# Tuning a minibinder against a YdhG-like protein

The target is a YdhG-like domain-containing protein from Opitutaceae, and the sequence used here may be just one domain of it.

Target sequence: MAPPKALAKPKTVAEYIAAADKKARPKLRALRKCIRTAAPGAVESLKWGMPAHSYKRILMIYGAFKNHVSLFAGTPVIRAFKKELAKHDTAGATVRFPFDQPLPLALIRKLTKHRVKDALEKDGKWRTKP

The site spans strands, helices and loops. It mixes aromatic side chains (Trp48, Phe65, Phe72, Trp126) with greasy ones (Met50, Ile58, Ile61), polar ones (His68, Ser70, Thr75) and positive charges (Arg57, Arg96, Arg115, Lys122).

Starting binder: MKMTKEELKKEIDKNVLKVFSILRKAAKIDPDVPNADEVEINMAAVYDKMAQIEDKENLKVALKLAKKELKKLKKEYPKIAKQ

Structure prediction before any mutation:
């Protein structure tokens, strides 16, 4: 009997990583840990079938592609770290990390913290008290 | 509807860019649309995922989804969509 199709699409970040290619899994695990640490209490979900971490708004999306992981951090973040990202593959709101090179986790932590600060400032400007 | 892969990719790109354009404009005039930066993050993820698709059937699915999202936004922001 063929297995049911229910296992074809992951529903959680953990399932996404478990189903990912062998080359991608350690990169995705490291990225997840890095973002969780830099954005404590962020809710994990899948957006467009890819891992996302959110407070009220999406902080970052990331995912594995054929030969790299992409981090979708937003144009303000990519622009703010233009010098530090100069040797990395960037396009607009995105930075890409090839599987055959180590992840720059210290840099990714800085990108995430910058995005967190920006997101919290924008959420604080909504009609919420305090 | 005998589109090539290249034509499908161009149409996907057109529809995604229009979605992005509408949301950026809406965020400027509607203070309850908080999320030009979130829209950028979502659209970058969609665009990058679509650029890796080589299968024609999956490109057709992606185009259908992009058109559906654009239709939704045109109904929500009709004056912006006409700009």

This 83-residue helical minibinder begins without a reliable placement on the target. All structures and effects on binding here are computed, based on how a model judges the interface, and none is measured. Each variant mutates the running best and is compared with it.

## Variant 1

Would p.Pro34Thr, p.Met43Gly and p.Lys49Ala, all in binder helix 2, be a gain or a loss for binding? None of the old residues has contacts we can trust yet.

A predicted loss, so the starting design stays. The placement remains uncertain, and contacts cannot explain the result. Glycine tends to loosen helices, but its effect is not separated from the others.

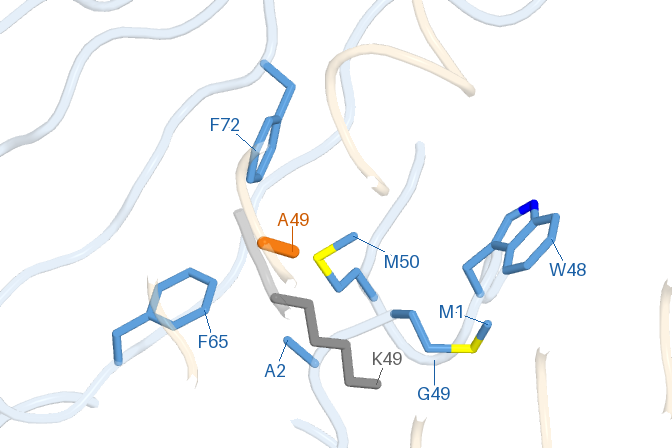
Binder p.Lys49Ala near target Trp48, Gly49 and Met50, with the old side chain gray, the new one orange and target residues blue. Only one of the repeated predictions is pictured each time, with dashes for its possible hydrogen bonds; the text follows the consensus of the predictions, so the two can differ.

## Variant 2

Is p.Glu40Ala, which removes a helix 2 carboxylate with no established partner, affinity-enhancing, affinity-reducing or affinity-neutral?

Affinity-reducing, the model predicts, and it is dropped. There is still no dependable pose. The glutamate may offer something that a methyl group cannot, but no contact shows what.

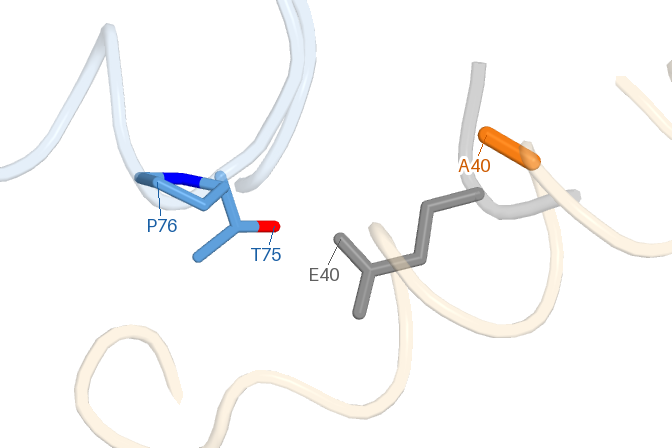
Binder p.Glu40Ala near target Thr75 and Pro76.

## Variant 3

The mutation p.Asp48Glu lengthens a helix 2 side chain by one carbon and keeps its charge. Binder Asp48 has no known partners. Would this compromise the hold on the target?

Unlikely; the hold is predicted to tighten, and this becomes the running best. The binder now settles into a definite pose. Its Glu48 forms a salt bridge with target Arg96, hydrogen-bonds to His68 and Ser70, and lies against Phe65 and Phe72. The extra carbon probably lets the carboxylate reach past the rings to those polar partners.

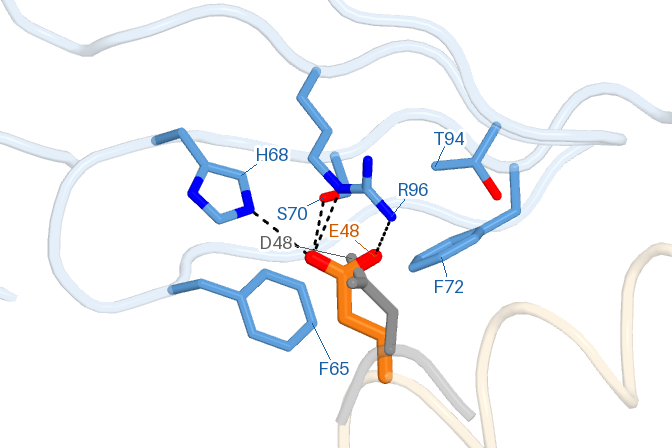
Binder p.Asp48Glu with target Phe65, His68, Ser70, Phe72 and Arg96.

## Variant 4

How do p.Asp32Glu, p.Val61Glu and p.Ala66Val look for binding? Binder Asp32, in a loop, pairs with target Lys56, while Val61 and Ala66 in helix 3 have no lasting target contact.

Unremarkable, with predicted binding about unchanged, so none is kept. Binder Glu32 retains the salt bridge, Glu61 forms one with target Lys9, and Val66 and Asn42 both rest against target Trp48. However, binder Glu38 loses its salt bridge to target Arg57. The gains and the loss may cancel.

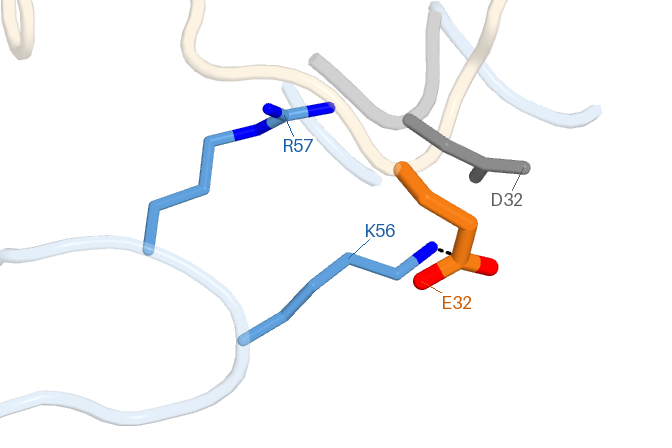
Binder p.Asp32Glu beside target Lys56 and Arg57.

## Variant 5

If we introduce p.Val46Ile, p.Glu48Asp and p.Gln52Tyr into helix 2, should we expect the binder to improve? Its Val46 touches target Trp48, its Gln52 touches Phe65, and its Glu48 engages Arg96, His68, Ser70 and the nearby phenylalanines.

No, expect a decline; the running best stands. The pose becomes unreliable again. Shortening binder residue 48 undoes variant 3 and is the likeliest cause, although the two bulkier side chains may contribute.

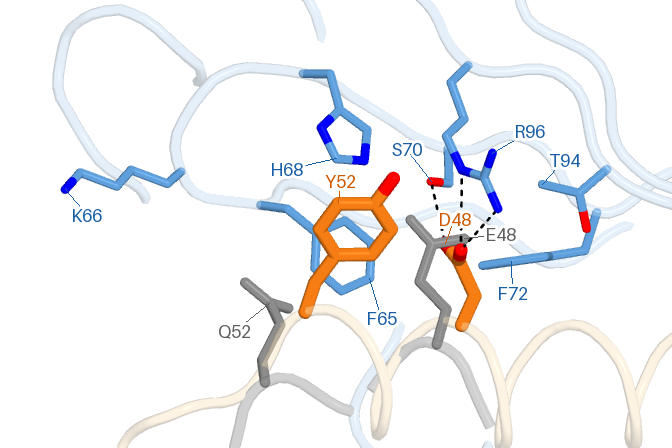
Binder p.Glu48Asp and p.Gln52Tyr near target Phe65, His68, Ser70 and Arg96.

## Variant 6

In binder helix 2, Asn35 grazes target Arg57 and Lys122, Ala45 sits against Ile61 and Phe72, and Gln52 meets Phe65. Do p.Asn35Ala, p.Ala45Pro and p.Gln52Asn make this a weaker binder?

Yes, a much weaker one by prediction, and the set is discarded. No trustworthy pose survives. Proline is the main suspect, since it lacks the backbone NH that a helix needs and lands in the middle of the binding face. It is not tested alone, though.

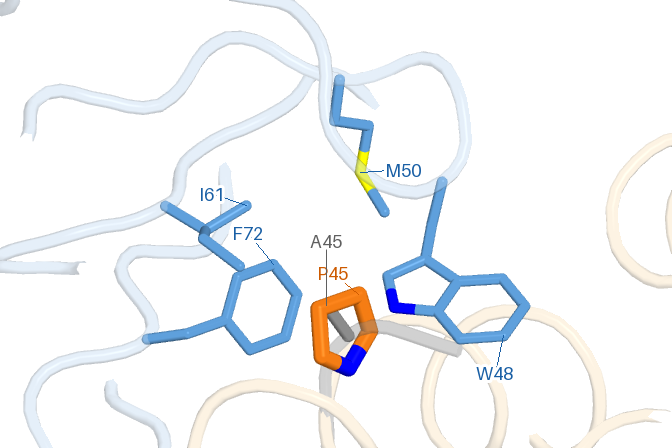
Binder p.Ala45Pro near target Trp48, Met50, Ile61 and Phe72.

## Variant 7

Would p.Glu40Ser, p.Ala44Ile and p.Ala66Trp be a gain or a loss? Binder Glu40 hydrogen-bonds to the side chain and backbone of target Thr75 and touches both it and Ala93. Binder Ala44 lies on target Phe72, and Ala66 makes no regular contact.

A large predicted loss, so nothing carries forward. The binder's placement is again uncertain. Serine may be unable to replace the carboxylate at Thr75, and isoleucine or tryptophan may crowd a space that suits alanine.

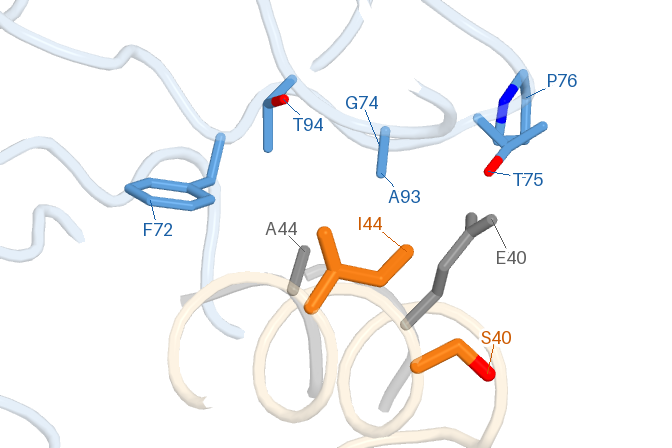
Binder p.Glu40Ser and p.Ala44Ile near target Phe72, Thr75 and Ala93.

## Variant 8

How would you categorise p.Leu17Lys, p.Glu40Asp and p.Gln52Asn together: enhancing, reducing or neutral for affinity? Binder Leu17, in helix 1, has no steady partner on the target. Binder Glu40 holds target Thr75 and touches Ala93, and Gln52 leans on Phe65.

Affinity-enhancing in the prediction, and all three join the running best. Binder Asp40 keeps its hold on target Thr75 without touching Ala93, Asn52 still meets Phe65, and Lys17 stays off the interface. Binder Asn35 now rests on target Arg57, while Glu38 loses its packing against Ile58.

No single mutation can take the credit. Still, position 40 appears to favor a carboxylate over alanine or serine, and Asn52 seems an unlikely culprit in variant 6.

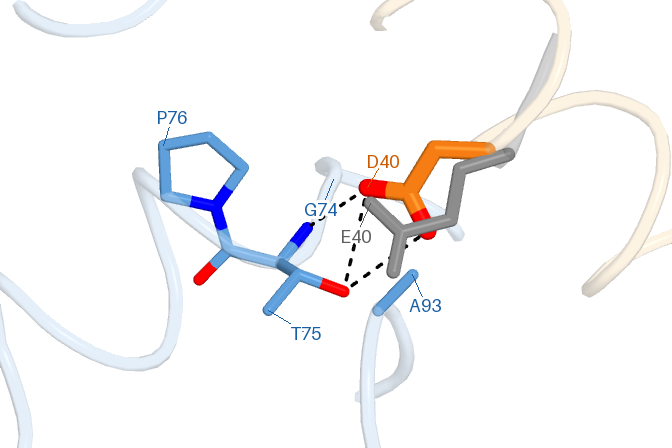
Binder p.Glu40Asp with target Gly74, Thr75, Pro76 and Ala93.

## Variant 9

Would p.Asp30Lys and p.Asn42Glu compromise the binder's hold? Its Asp30 is a loop residue without a stable target contact, and its Asn42, in helix 2, hydrogen-bonds to target Trp48.

Unlikely; the modelled hold tightens greatly, and both are kept. Binder Glu42 preserves the hydrogen bond and also packs against the tryptophan. Binder Met50 and Leu65 close in on that same residue and Ala45 reaches target Met50, though Asp37 stops packing on target Lys122.

Glutamate can accept a hydrogen bond from the indole NH while laying its longer chain along the ring, which may seat the binder more snugly. Binder Lys30 has no steady contact here, but its charge reversal could also matter.

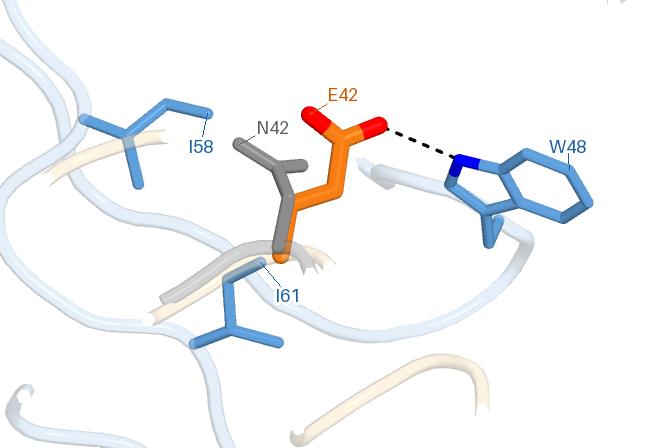
Binder p.Asn42Glu with target Trp48, Ile58 and Ile61.

## Variant 10

How do p.Val33Ser, p.Pro34Ala and p.Asn35Phe, where a loop enters helix 2, look for binding? All three old residues meet target Arg57: Val33 by a backbone hydrogen bond, Pro34 only lightly, and Asn35 by packing.

Promising: predicted binding improves, and this is the new running best. Binder Ser33 touches target Trp126, Ala34 brushes Arg57, Lys122 and Asp123, and Phe35 lies on Arg57. The backbone hydrogen bonds from binder residues 31 and 33 to Arg57 disappear. An aromatic ring suits arginine's flat, charged tip, and the loop may fit better without the proline, but these effects cannot be separated.

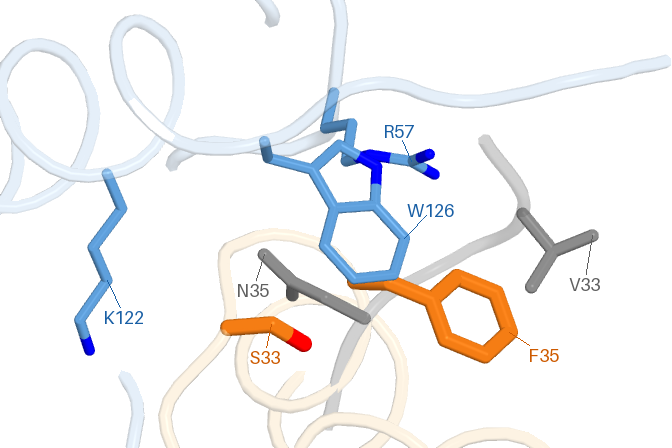
Binder p.Asn35Phe and p.Val33Ser with target Arg57, Lys122 and Trp126.

## Variant 11

If we introduce p.Ile29Gln, should we expect an improvement? Binder Ile29, at the end of helix 1, has no persistent contact with the target.

No, expect no meaningful change, and the isoleucine stays. Glutamine finds no partner either, so this position probably has little bearing on the interface.

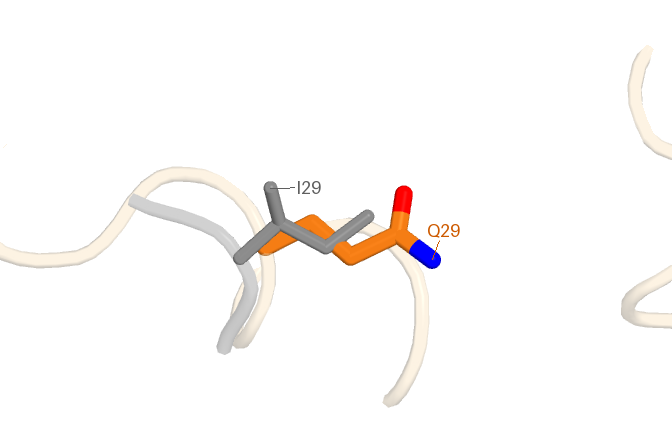
Binder p.Ile29Gln, with no target residue close enough to draw.

## Variant 12

Do p.Ala27Gly and p.Ala66Ile make this a weaker binder? Its Ala27, in helix 1, does not engage the target, and its Ala66, in helix 3, only skims target Trp48.

Yes, weaker in the model, so both are set aside. Binder Ile66 presses on target Trp48, but Glu42 and Met50 stop packing there and Ala45 leaves target Met50. Binder Asp32, Ser33 and Asp40 gain contacts with target Arg57, Lys122 and Thr75, respectively, evidently without compensating. Isoleucine may displace better partners of the tryptophan, although the smaller valine appears tolerated in variant 4. The glycine may also loosen helix 1.

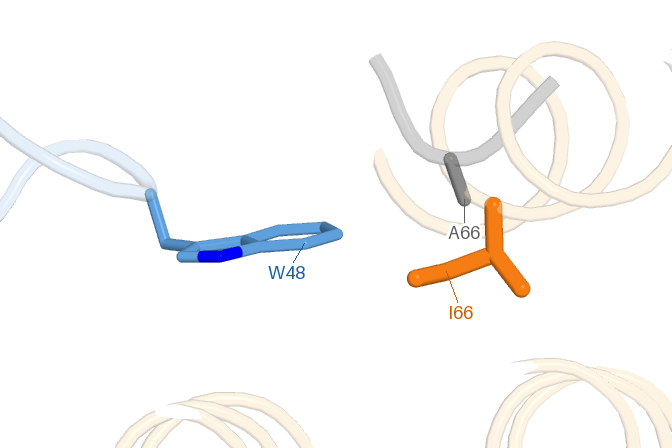
Binder p.Ala66Ile beside target Trp48.

## Variant 13

Binder Glu69, in helix 3, rests against target Trp48. Would p.Glu69Ile be a gain or a loss?

A computed loss, and the glutamate stays. Isoleucine still touches the tryptophan, but distant contacts shift. Binder Asp37 and Glu38 lose their salt bridges to target Arg115 and Arg57, and Phe35 comes off Arg57. New packing by binder Asp32, Ala34 and Glu42 does not appear to make up for this. The branched side chain may nudge the whole binder, and removing a negative charge may be unhelpful against so basic a target.

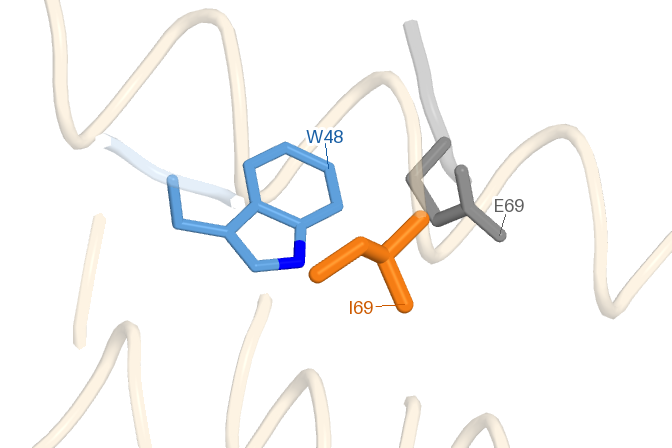
Binder p.Glu69Ile beside target Trp48, with the old binder laid onto the new pose.

## Variant 14

Are p.Leu65Ile, p.Tyr77Phe and p.Lys82Ala enhancing, reducing or neutral for affinity? Binder Leu65, in helix 3, contacts target Trp48, whereas Tyr77 in a loop and Lys82 in helix 4 have no regular target partners.

Affinity-neutral, by prediction, so the running best is unchanged. Binder Ile65 takes over the contact, and the other two positions remain uninvolved. Either greasy isomer seems to serve here.

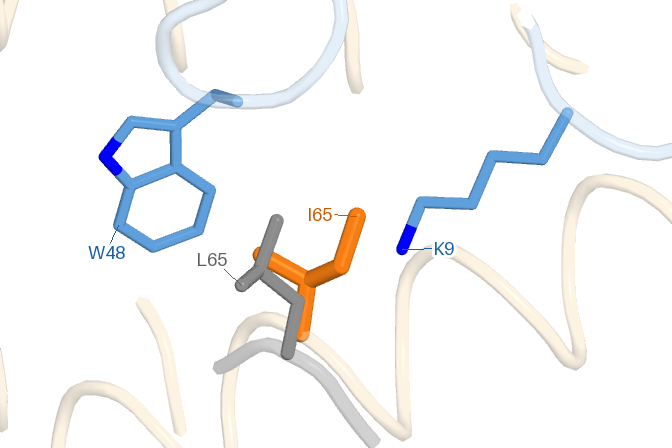
Binder p.Leu65Ile with target Lys9 and Trp48.

## Variant 15

Would p.Lys18Glu, a charge reversal at a helix 1 position with no settled target contact, compromise the hold?

Unlikely; the predicted hold stays about the same, and the lysine is retained. Glutamate makes no contact either. Negative charge apparently earns little when it has no partner within reach.

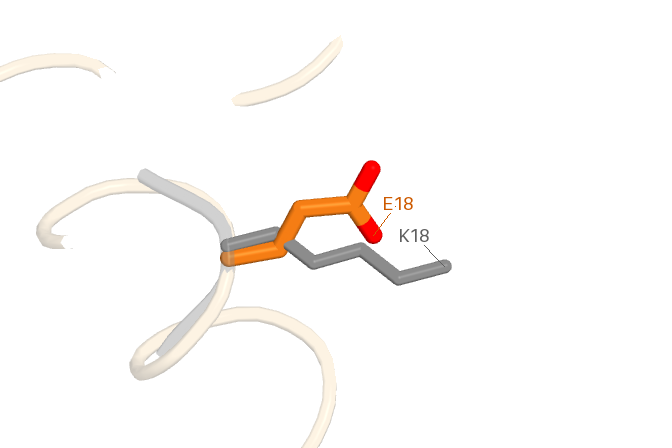
Binder p.Lys18Glu, with no target residue near enough to show.

## Variant 16

How do p.Val16Ala, p.Asn58Ala and p.Leu65Ile look for binding? Binder Val16 in helix 1 and Asn58 in helix 3 have no lasting target contacts, while Leu65 sits against target Trp48.

Very poor; predicted binding deteriorates sharply, and the set is rejected. Binder Ile65 still meets the tryptophan, but Met50 no longer does, while Asp32 gains a salt bridge to target Arg57 and Ser33 touches Lys122. Since Ile65 is tolerated in variant 14, suspicion falls on the alanines, which may disturb the packing between the binder's own helices.

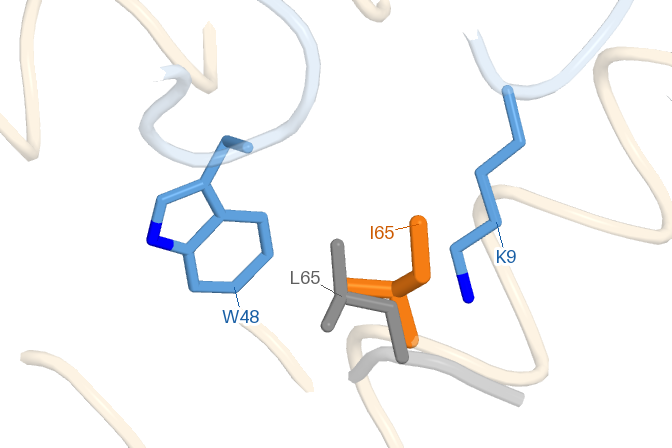
Binder p.Leu65Ile near target Lys9 and Trp48.

## Variant 17

If we introduce p.Lys2Asn, p.Val16Ala and p.Lys71Glu, should we expect the binder to improve? The old residues, near the N-terminus, in helix 1 and in helix 3, all lack steady target contacts.

No, expect a steep decline; none is kept. The replacements make no contacts either, yet binder Ala45 loses target Met50 and binder Met50 loses target Trp48. This variant shares p.Val16Ala with variant 16, which suggests, without proving it, that the valine supports the binding face from behind.

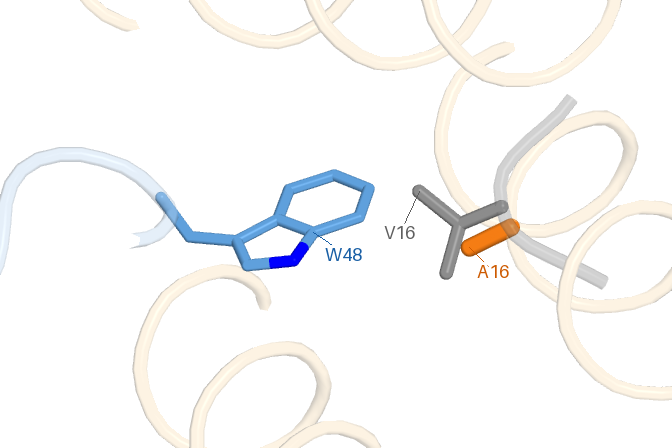
Binder p.Val16Ala with target Trp48.

## Variant 18

In the running best, the loop residue Lys30 lies against target Trp126, and Phe35 lies against target Arg57. Do p.Lys30Met and p.Phe35Ile make this a weaker binder?

Yes, it is predicted to be weaker, and both are dropped. Binder Met30 lets go of Trp126, while Ile35 still touches Arg57. Binder Val16 and Ile41 gain contacts with target Trp48 and Met60. Each mutation removes a possible pairing of a positive charge with an aromatic ring, which may explain the decline, though either could dominate.

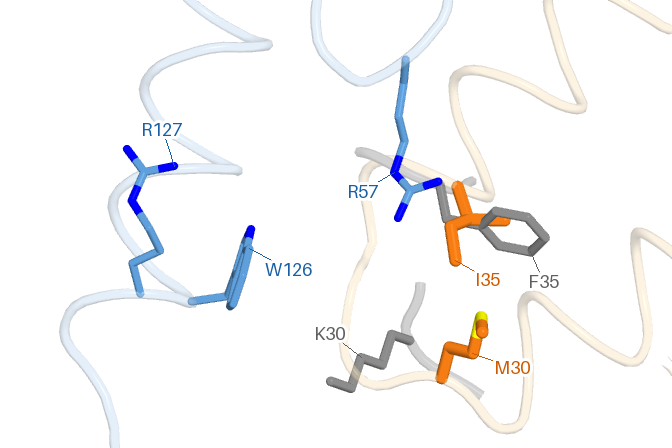
Binder p.Phe35Ile and p.Lys30Met with target Arg57, Trp126 and Arg127.

## What this target wants

The best design overall is variant 10, which carries the mutations of variants 3, 8 and 9 as well as its own. It has a confidently modelled interface and is predicted to bind far better than the start.

Final binder: MKMTKEELKKEIDKNVKKVFSILRKAAKIKPDSAFADEVDIEMAAVYEKMANIEDKENLKVALKLAKKELKKLKKEYPKIAKQ

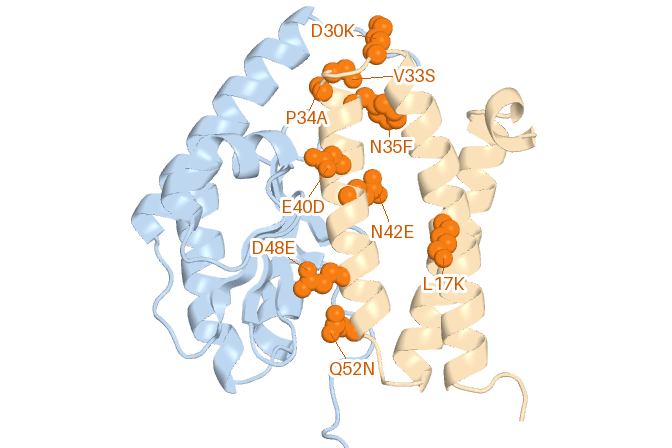
The final complex, with the target pale blue, the binder pale orange and side chains that differ from the start as orange spheres.

The predictions favor an interface carried by binder helix 2, with well-placed carboxylates along it. The clearest preference is glutamate over aspartate at position 48, reaching target Arg96, His68 and Ser70. Binder Asp40 holds target Thr75, Asp37 pairs with Arg115 and Lys122 despite the nearby Asp118, and Glu38 pairs with Arg57.

Between these anchors, the modelled fit uses binder Ile41 and a small Ala45 against target Ile61 and Phe72, with Asn52 on Phe65. Target Trp48 is surrounded by binder Glu42 and Lys49, which hydrogen-bond to it, and by Val46, Met50, Leu65 and Glu69. At the start of helix 2, the predictions favor Phe35 against target Arg57, with Lys30 and Ser33 on Trp126, though these are tested only in combinations.

The predictions discourage removing the carboxylate at binder position 40 or putting isoleucine at 69. Less directly, they also argue against proline or glycine within helices, large side chains at 44 and 66, and trimming Val16. An added contact is worth little in these models if it unseats the ones already there.